# Side-chain chemistry at the interface of a NapD minibinder

A protein surface that mixes hydrocarbon side chains, charged groups and an exposed strand poses a chemical problem: a binder has to displace water from it while compensating the polar groups it covers. The site considered here, on the chaperone NapD from Geobacteraceae, was such a surface. All structures and changes in binding described below were predicted by computation, and none was observed experimentally.

Target sequence: MPISGIVVSCRPDEAGGVAEKLAVYQGIEVHGVLADGKIVAVIEADTIDAEVDLVKGLQQMEGVISVQLAYHNFEDAAPEGAHPAGF

Starting minibinder, 94 residues: MSLLVREQLYRRIMNATMEGIKNRKEEVEFDFEFVDKYGREIVIYFNINFIRLKSGKIYPFIAMEFPPDTLNSETLRDAGRITNEVMDEILRLQ

This is the structural model for those sequences.
């Protein structure tokens, strides 16, 4: 199940409102709203297709300038070492 | 994306990441353009922020931006896997 970090860029005066809209989305957790208008969030979807649909929806949302994704195979942003014993 | 394009992207990200670490950058930016299997021109904008961990290792936070008309599941899957491979290798080398 993919879990991605995202940064949603907005105008500084609109970021708070956009962050509130993001918070009601199923599969999105907002973690911060920065002074420069960037919103830090995490998205989780059942499939990559569902994740793409979420991101496309965010890209079309009023007030959203851009969406950046940090895509990882791990459960969080910091990767763990290899497991030589075979999981 | 084709095998050739995936190798080109891997090298582009790896080179940018290694150069950023070598030069002690806080951030690097670049774009990567290719033609997908349907003949569409795709661009991906990369932003890499270098975060110093408590261990002393440098974590390359690799972010991607897709213009609205270029985002698709296959490209995201391939690019996401490649960025994870680069990140894993960079952390392993440290």
């Amino acid at each position: 199940m993919p879990i991605s970090g995202i940064v949603v860029s907005c105008r500084p005066d609109e970021a708070g409102g956009v962050a509130e809209k993001l918070a009601v989305y199923q599969g999105i957790e907002v973690h911060g709203v920065l002074a420069d208008g960037k919103i830090v969030a995490v998205i989780e979807a059942d499939t990559i297709d569902a994740e793409v649909d979420l991101v496309k929806g965010l890209q079309q949302m009023e007030g959203v300038i851009s969406v950046q994704l940090a895509y990882h195979n791990f459960e969080d942003a910091a990767p763990e070492g290899a497991h030589p014993a075979g999981f | 994306m084709s095998l050739l394009v995936r190798e080109q992207l891997y090298r582009r990200i790896m080179n940018a990441t290694m150069e950023g670490i070598k030069n002690r950058k806080e951030e690097v930016e670049f774009d990567f353009e290719f033609v997908d299997k349907y003949g569409r021109e795709i661009v991906i904008y990369f932003n890499i922020n270098f975060i110093r961990l408590k261990s002393g290792k440098i974590y390359p936070f690799i972010a991607m931006e897709f213009p609205p008309d270029t985002l698709n599941s296959e490209t995201l899957r391939d690019a996401g896997r490649i960025t994870n491979e680069v990140m894993d290798e960079i952390l392993r080398l440290q």

In the starting model, the binder's third strand paired with the target through a backbone hydrogen bond from M64 to NapD L69. The following loop and second helix lay against a helical stretch of NapD running from I48 to Q59. Each design was made from the best design so far and compared with it, and all mutations were in the binder.

## The second helix and the preceding loop

L91F, in the second helix, left predicted affinity about the same and was not kept. Neither leucine nor the larger phenylalanine made steady contact with NapD.

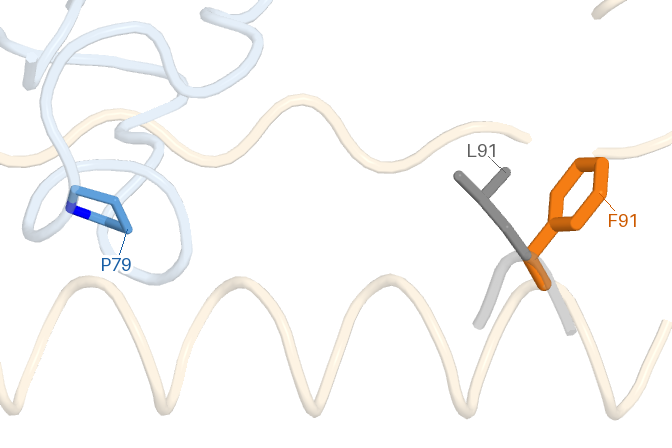
L91F and target P79, with the old side chain in gray, the new one in orange and the target in blue. In every panel, a dashed line is a polar contact in that particular model; the discussion ignores those that don't recur across predictions.

With the loop mutation L71F, predicted affinity rose, giving a new best design so far. Like leucine, phenylalanine rested against target V52, V55 and K56 and made a backbone hydrogen bond to K56. The ring probably covered this largely nonpolar patch more fully, and new contacts appeared elsewhere, including binder A63 with target Q68 and binder L76 with target L69.

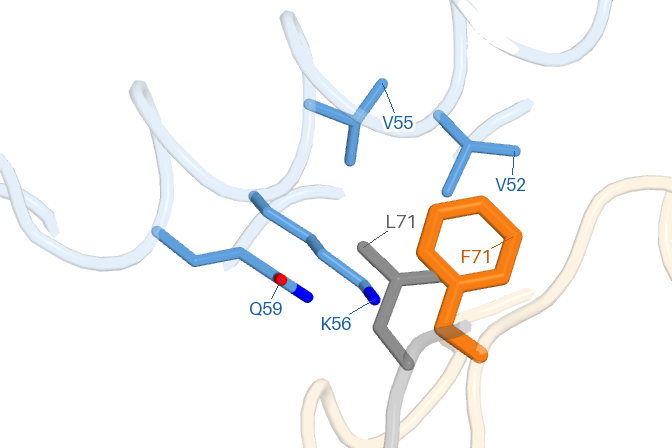
L71F with target V52, V55, K56 and Q59.

M87K, in the second helix, improved the modelled interface and was carried forward. Methionine had only grazed target Y71, and lysine had no steady partner, so the contacts did not explain the gain.

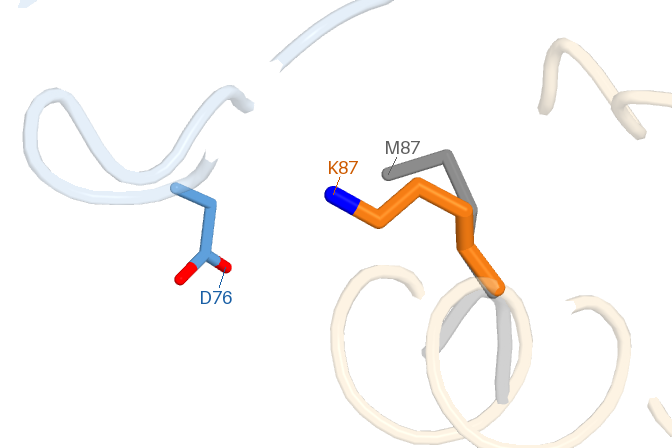
M87K and target D76, with the old binder laid onto the new pose.

When F71I in the loop was combined with N84H in the second helix, predicted affinity fell, and both were discarded. Isoleucine still touched target V52, V55 and K56, but the backbone hydrogen bond was lost, as was the contact of binder L76 with target L69. Binder position 84 was marginal before and after. A poorer fit of the branched isoleucine was plausible, although the mutations were not separated.

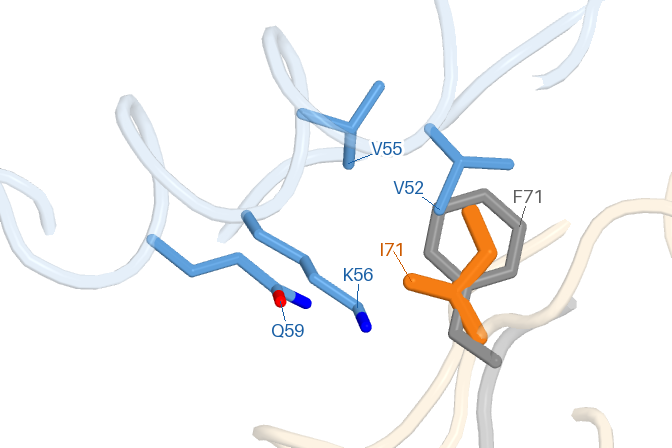
F71I with target V52, V55, K56 and Q59.

## The third strand

A63D, in the third strand, made the modelled interface deteriorate sharply and was rejected. Alanine had sat against target Q68, whereas the variant could not be placed reliably on NapD. Burying a carboxylate beside the paired strands would probably carry a high cost in lost hydration.

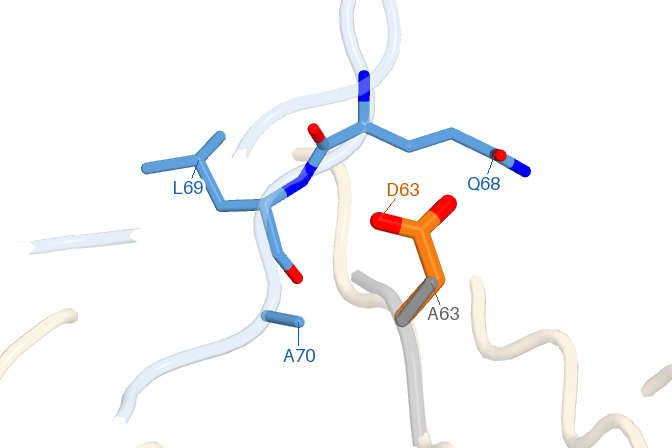
A63D laid onto the earlier design's pose, with target Q68, L69 and A70.

Predicted affinity held steady with F61L, in the same strand, and phenylalanine was retained. Leucine kept the contact with target A70 but lost the one with target F87, suggesting that the aromatic pairing contributed little.

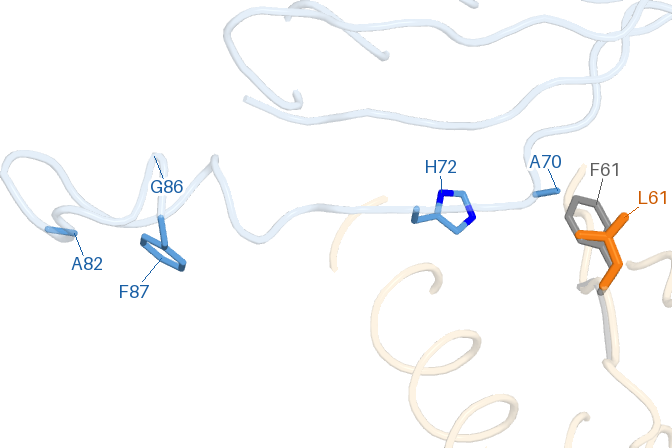
F61L with target A70, H72 and F87.

## The face against the NapD helix

The paired second-helix mutations G80K and R81K lowered predicted affinity and were dropped. Both original residues had merely brushed target Y71. Binder K80 now leaned on that ring and formed a salt bridge with target E51, while K81 had no steady partner. Despite other new contacts, binder S73 lost its packing against target I48 and D49, and binder L76 left target L69. Making room for lysine in place of glycine may have displaced the helix.

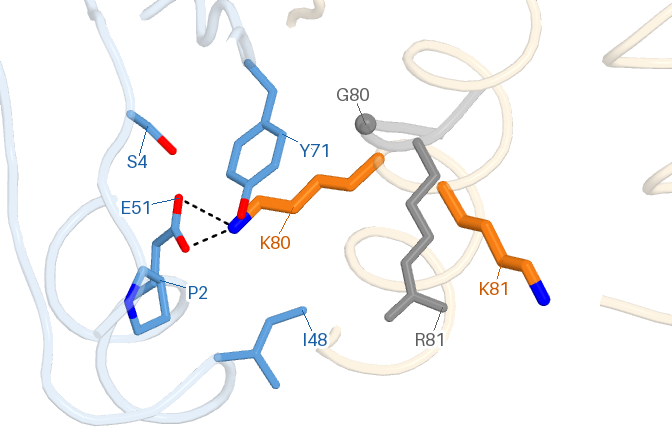
G80K and R81K with target S4, I48, E51 and Y71.

With F71D in the loop, predicted affinity fell steeply, and phenylalanine stayed. No dependable binding arrangement emerged. A short, charged side chain was presumably a poor substitute for a ring covering target V52 and V55, even with the positive K56 nearby.

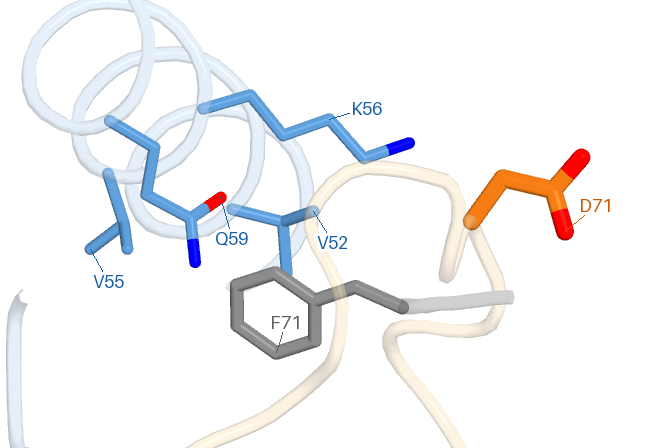
F71D laid onto the earlier design's pose, with target V52, V55, K56 and Q59.

K25E in a loop and L76Y in the second helix together raised predicted affinity, and both were kept. Binder position 25 had no steady target contact in either form. Leucine 76 had touched target I48, E51, V52 and L69; tyrosine lay against V52, L69 and Y71 and hydrogen-bonded to target S4. Binder F71 also reached target L69. Tyrosine appeared to suit a nonpolar surface with a hydroxyl partner at its edge.

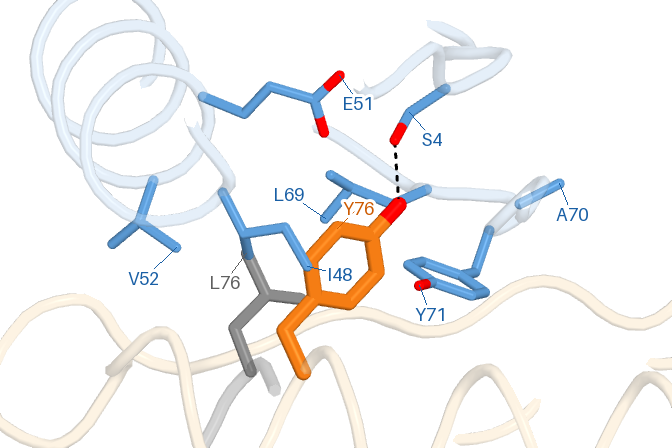
L76Y with target S4, V52, L69 and Y71.

The reversion Y76L, with binder E25 left in place, caused the modelled interface to deteriorate and was not adopted. Leucine resumed its former contacts, the hydrogen bond to target S4 disappeared, and binder F71 withdrew from target L69. This isolated a contribution from the tyrosine.

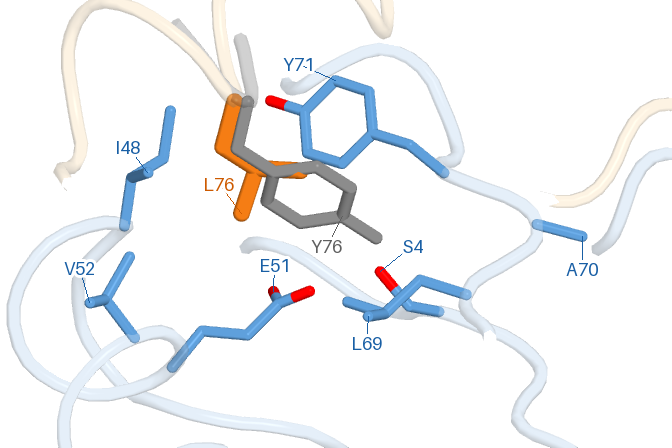
Y76L with target S4, I48, E51, V52 and L69.

Combining E65Y in the third strand with F71H in the loop produced a large fall in predicted affinity, and neither was kept. Binder E65 had only skimmed target S66, V67 and Q68, whereas F71 had covered target V52, V55, K56 and L69. The variant's placement was uncertain. The more polar histidine may have suited that patch badly, but an effect of E65Y could not be excluded.

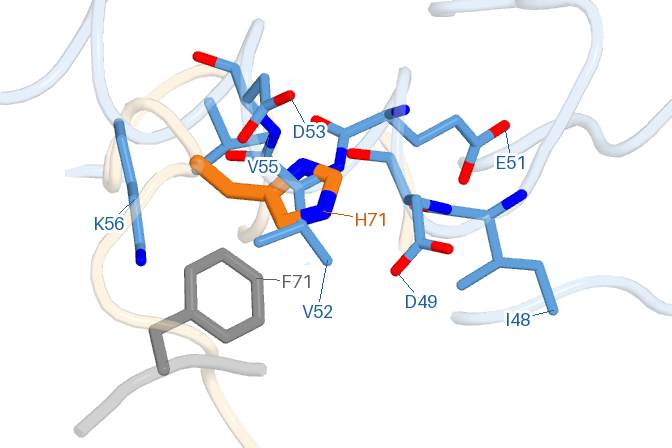
F71H laid onto the earlier design's pose, with target V52, V55 and K56.

## The strand pairing and adjoining residues

Predicted affinity fell with the loop mutation F66L, which was discarded. The backbone hydrogen bond to target Q59 survived, but contact with target L69 did not, probably because leucine lacked the ring's reach. New hydrogen bonds from binder Y76 and N84 to the backbone of target Y71 apparently did not compensate.

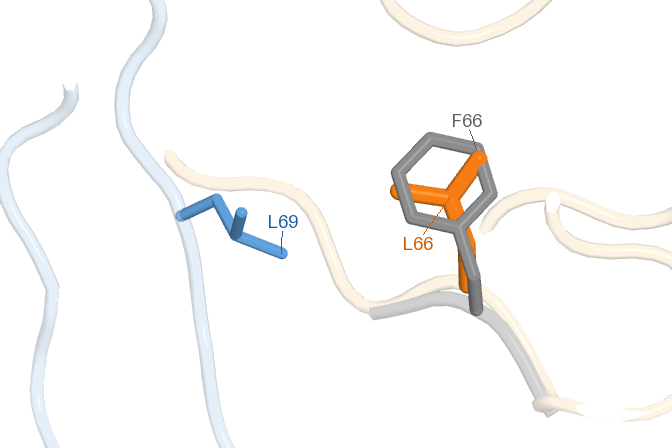
F66L with target L69.

The modelled interface improved with A63L, in the third strand, and this became the best design so far. Alanine had touched only target Q68, while leucine spanned V7, Q68 and A70. Binder R81 also settled against target Y71, and binder F61 left target F87. Together with the aspartate result, this suggested that the target sheet favored added nonpolar bulk here.

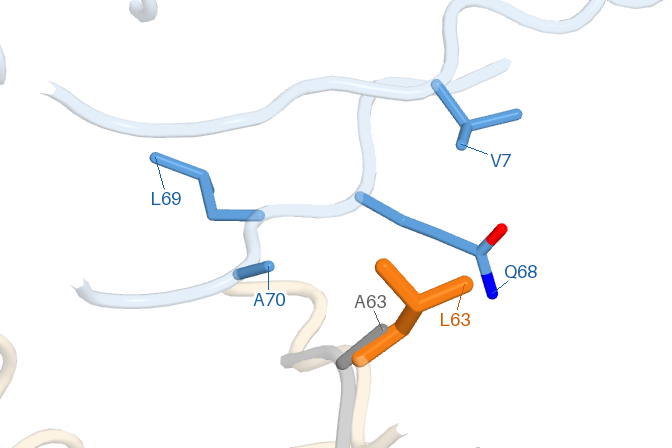
A63L with target V7, Q68, L69 and A70.

P68V, in the loop, made no appreciable difference to predicted affinity, and proline stayed. Both residues touched target Q59, and valine's additional contact with target K56 brought no evident benefit.

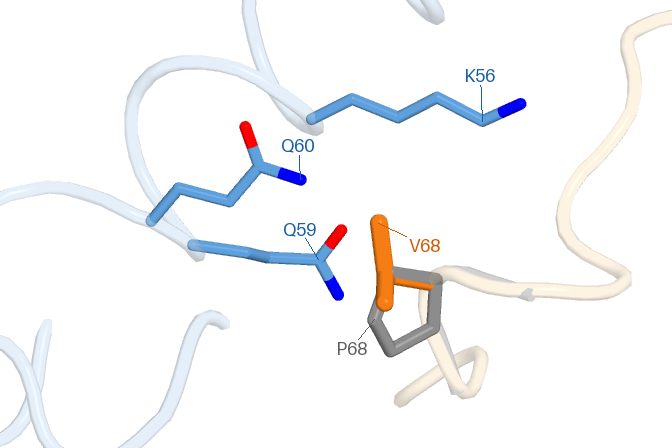
P68V with target K56, Q59 and Q60.

When L63A in the strand accompanied Y76F in the second helix, the modelled interface deteriorated greatly, and the pair was rejected. Alanine gave up target V7 and A70. Phenylalanine kept target L69 and Y71 and added I48, but lacked the hydroxyl that had bonded to S4. Both losses may have mattered, though their shares could not be assigned.

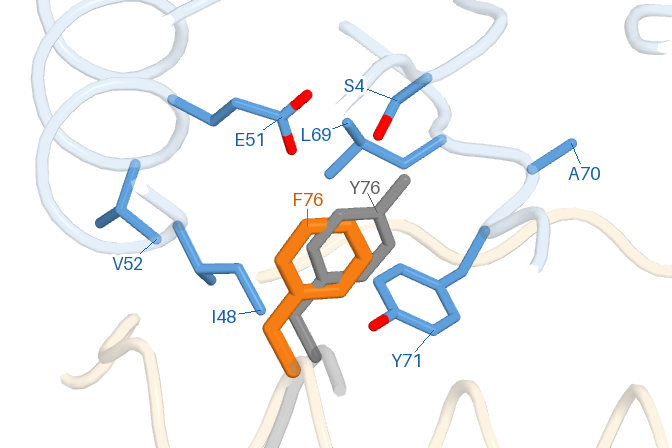
Y76F with target S4, I48, L69 and Y71.

## The binder's helical surfaces

R77D, in the second helix, sent predicted affinity down sharply and was not kept. Arginine had lain against target I48, and the variant had no reliably defined position. Aspartate lacks arginine's long aliphatic stem, and its charge may have been repelled by target D49 and E51.

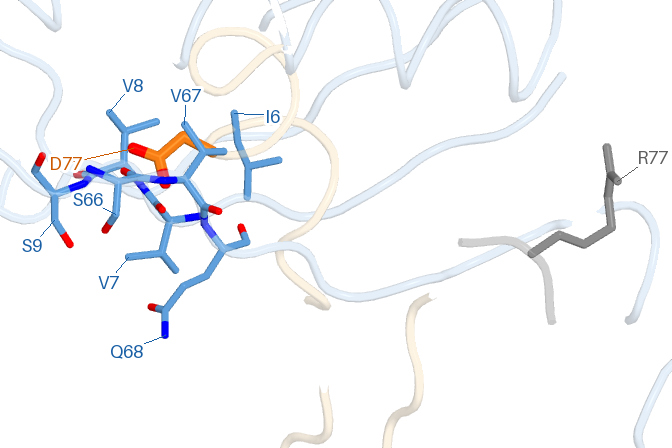
R77D laid onto the earlier design's pose, with target I6 to S9 and S66 to Q68.

With R77K at the same position, the modelled interface was essentially unchanged, and arginine remained. Lysine preserved the contact with target I48, implying that a long, positive side chain sufficed without a guanidinium group.

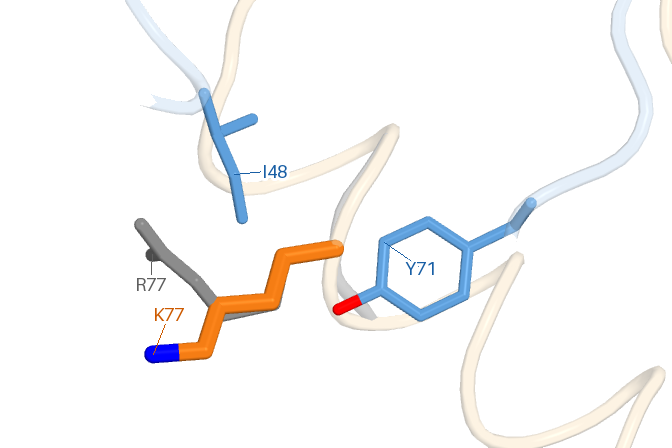
R77K with target I48 and Y71.

R6M, in the first helix, left predicted affinity level and was not adopted. Neither residue engaged NapD consistently.

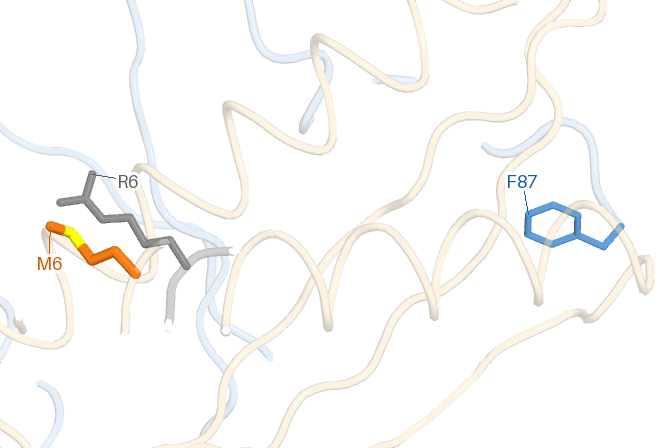
R6M with target F87.

## The complete interface

The best design overall carried K25E, A63L, L71F, L76Y and M87K. Its predicted affinity was far above that of the start, and its interface was modelled with confidence. In it, binder R81 also formed a salt bridge with target D76.

Final sequence: MSLLVREQLYRRIMNATMEGIKNREEEVEFDFEFVDKYGREIVIYFNINFIRLKSGKIYPFILMEFPPDTFNSETYRDAGRITNEVKDEILRLQ

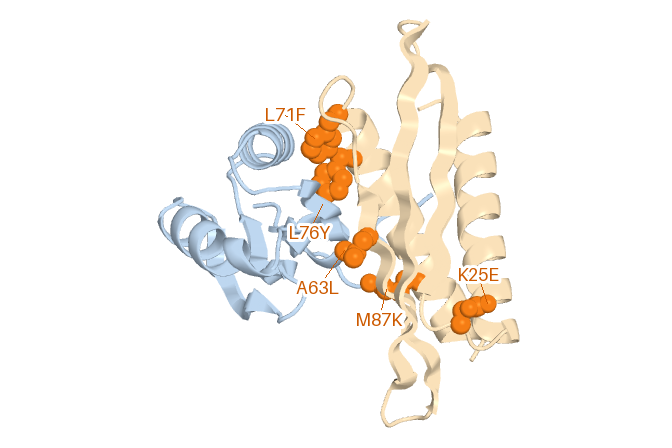
The final complex, with NapD in pale blue, the binder in pale orange and side chains that differ from the start as orange spheres.

The predictions favored a binder that paired its backbone at M64 with target L69 and surrounded that pairing with nonpolar side chains. Leucine was preferred at binder position 63, over target V7, Q68 and A70. Phenylalanine was preferred at 66, against target L69, and at 71, over target V52, V55 and K56. Position 76 favored tyrosine, which combined ring packing with a hydrogen bond to target S4, and position 77 accepted arginine or lysine beside target I48. Lysine at binder position 87 helped for no clear structural reason, while positions 6, 61, 68 and 91 tolerated the substitutions tried.

The predictions argued most strongly against aspartate at binder positions 63, 71 and 77, and also against replacing the rings at 66 and 76 with leucine. They likewise disfavored designs that gained a salt bridge or extra hydrogen bonds while giving up packing around target L69.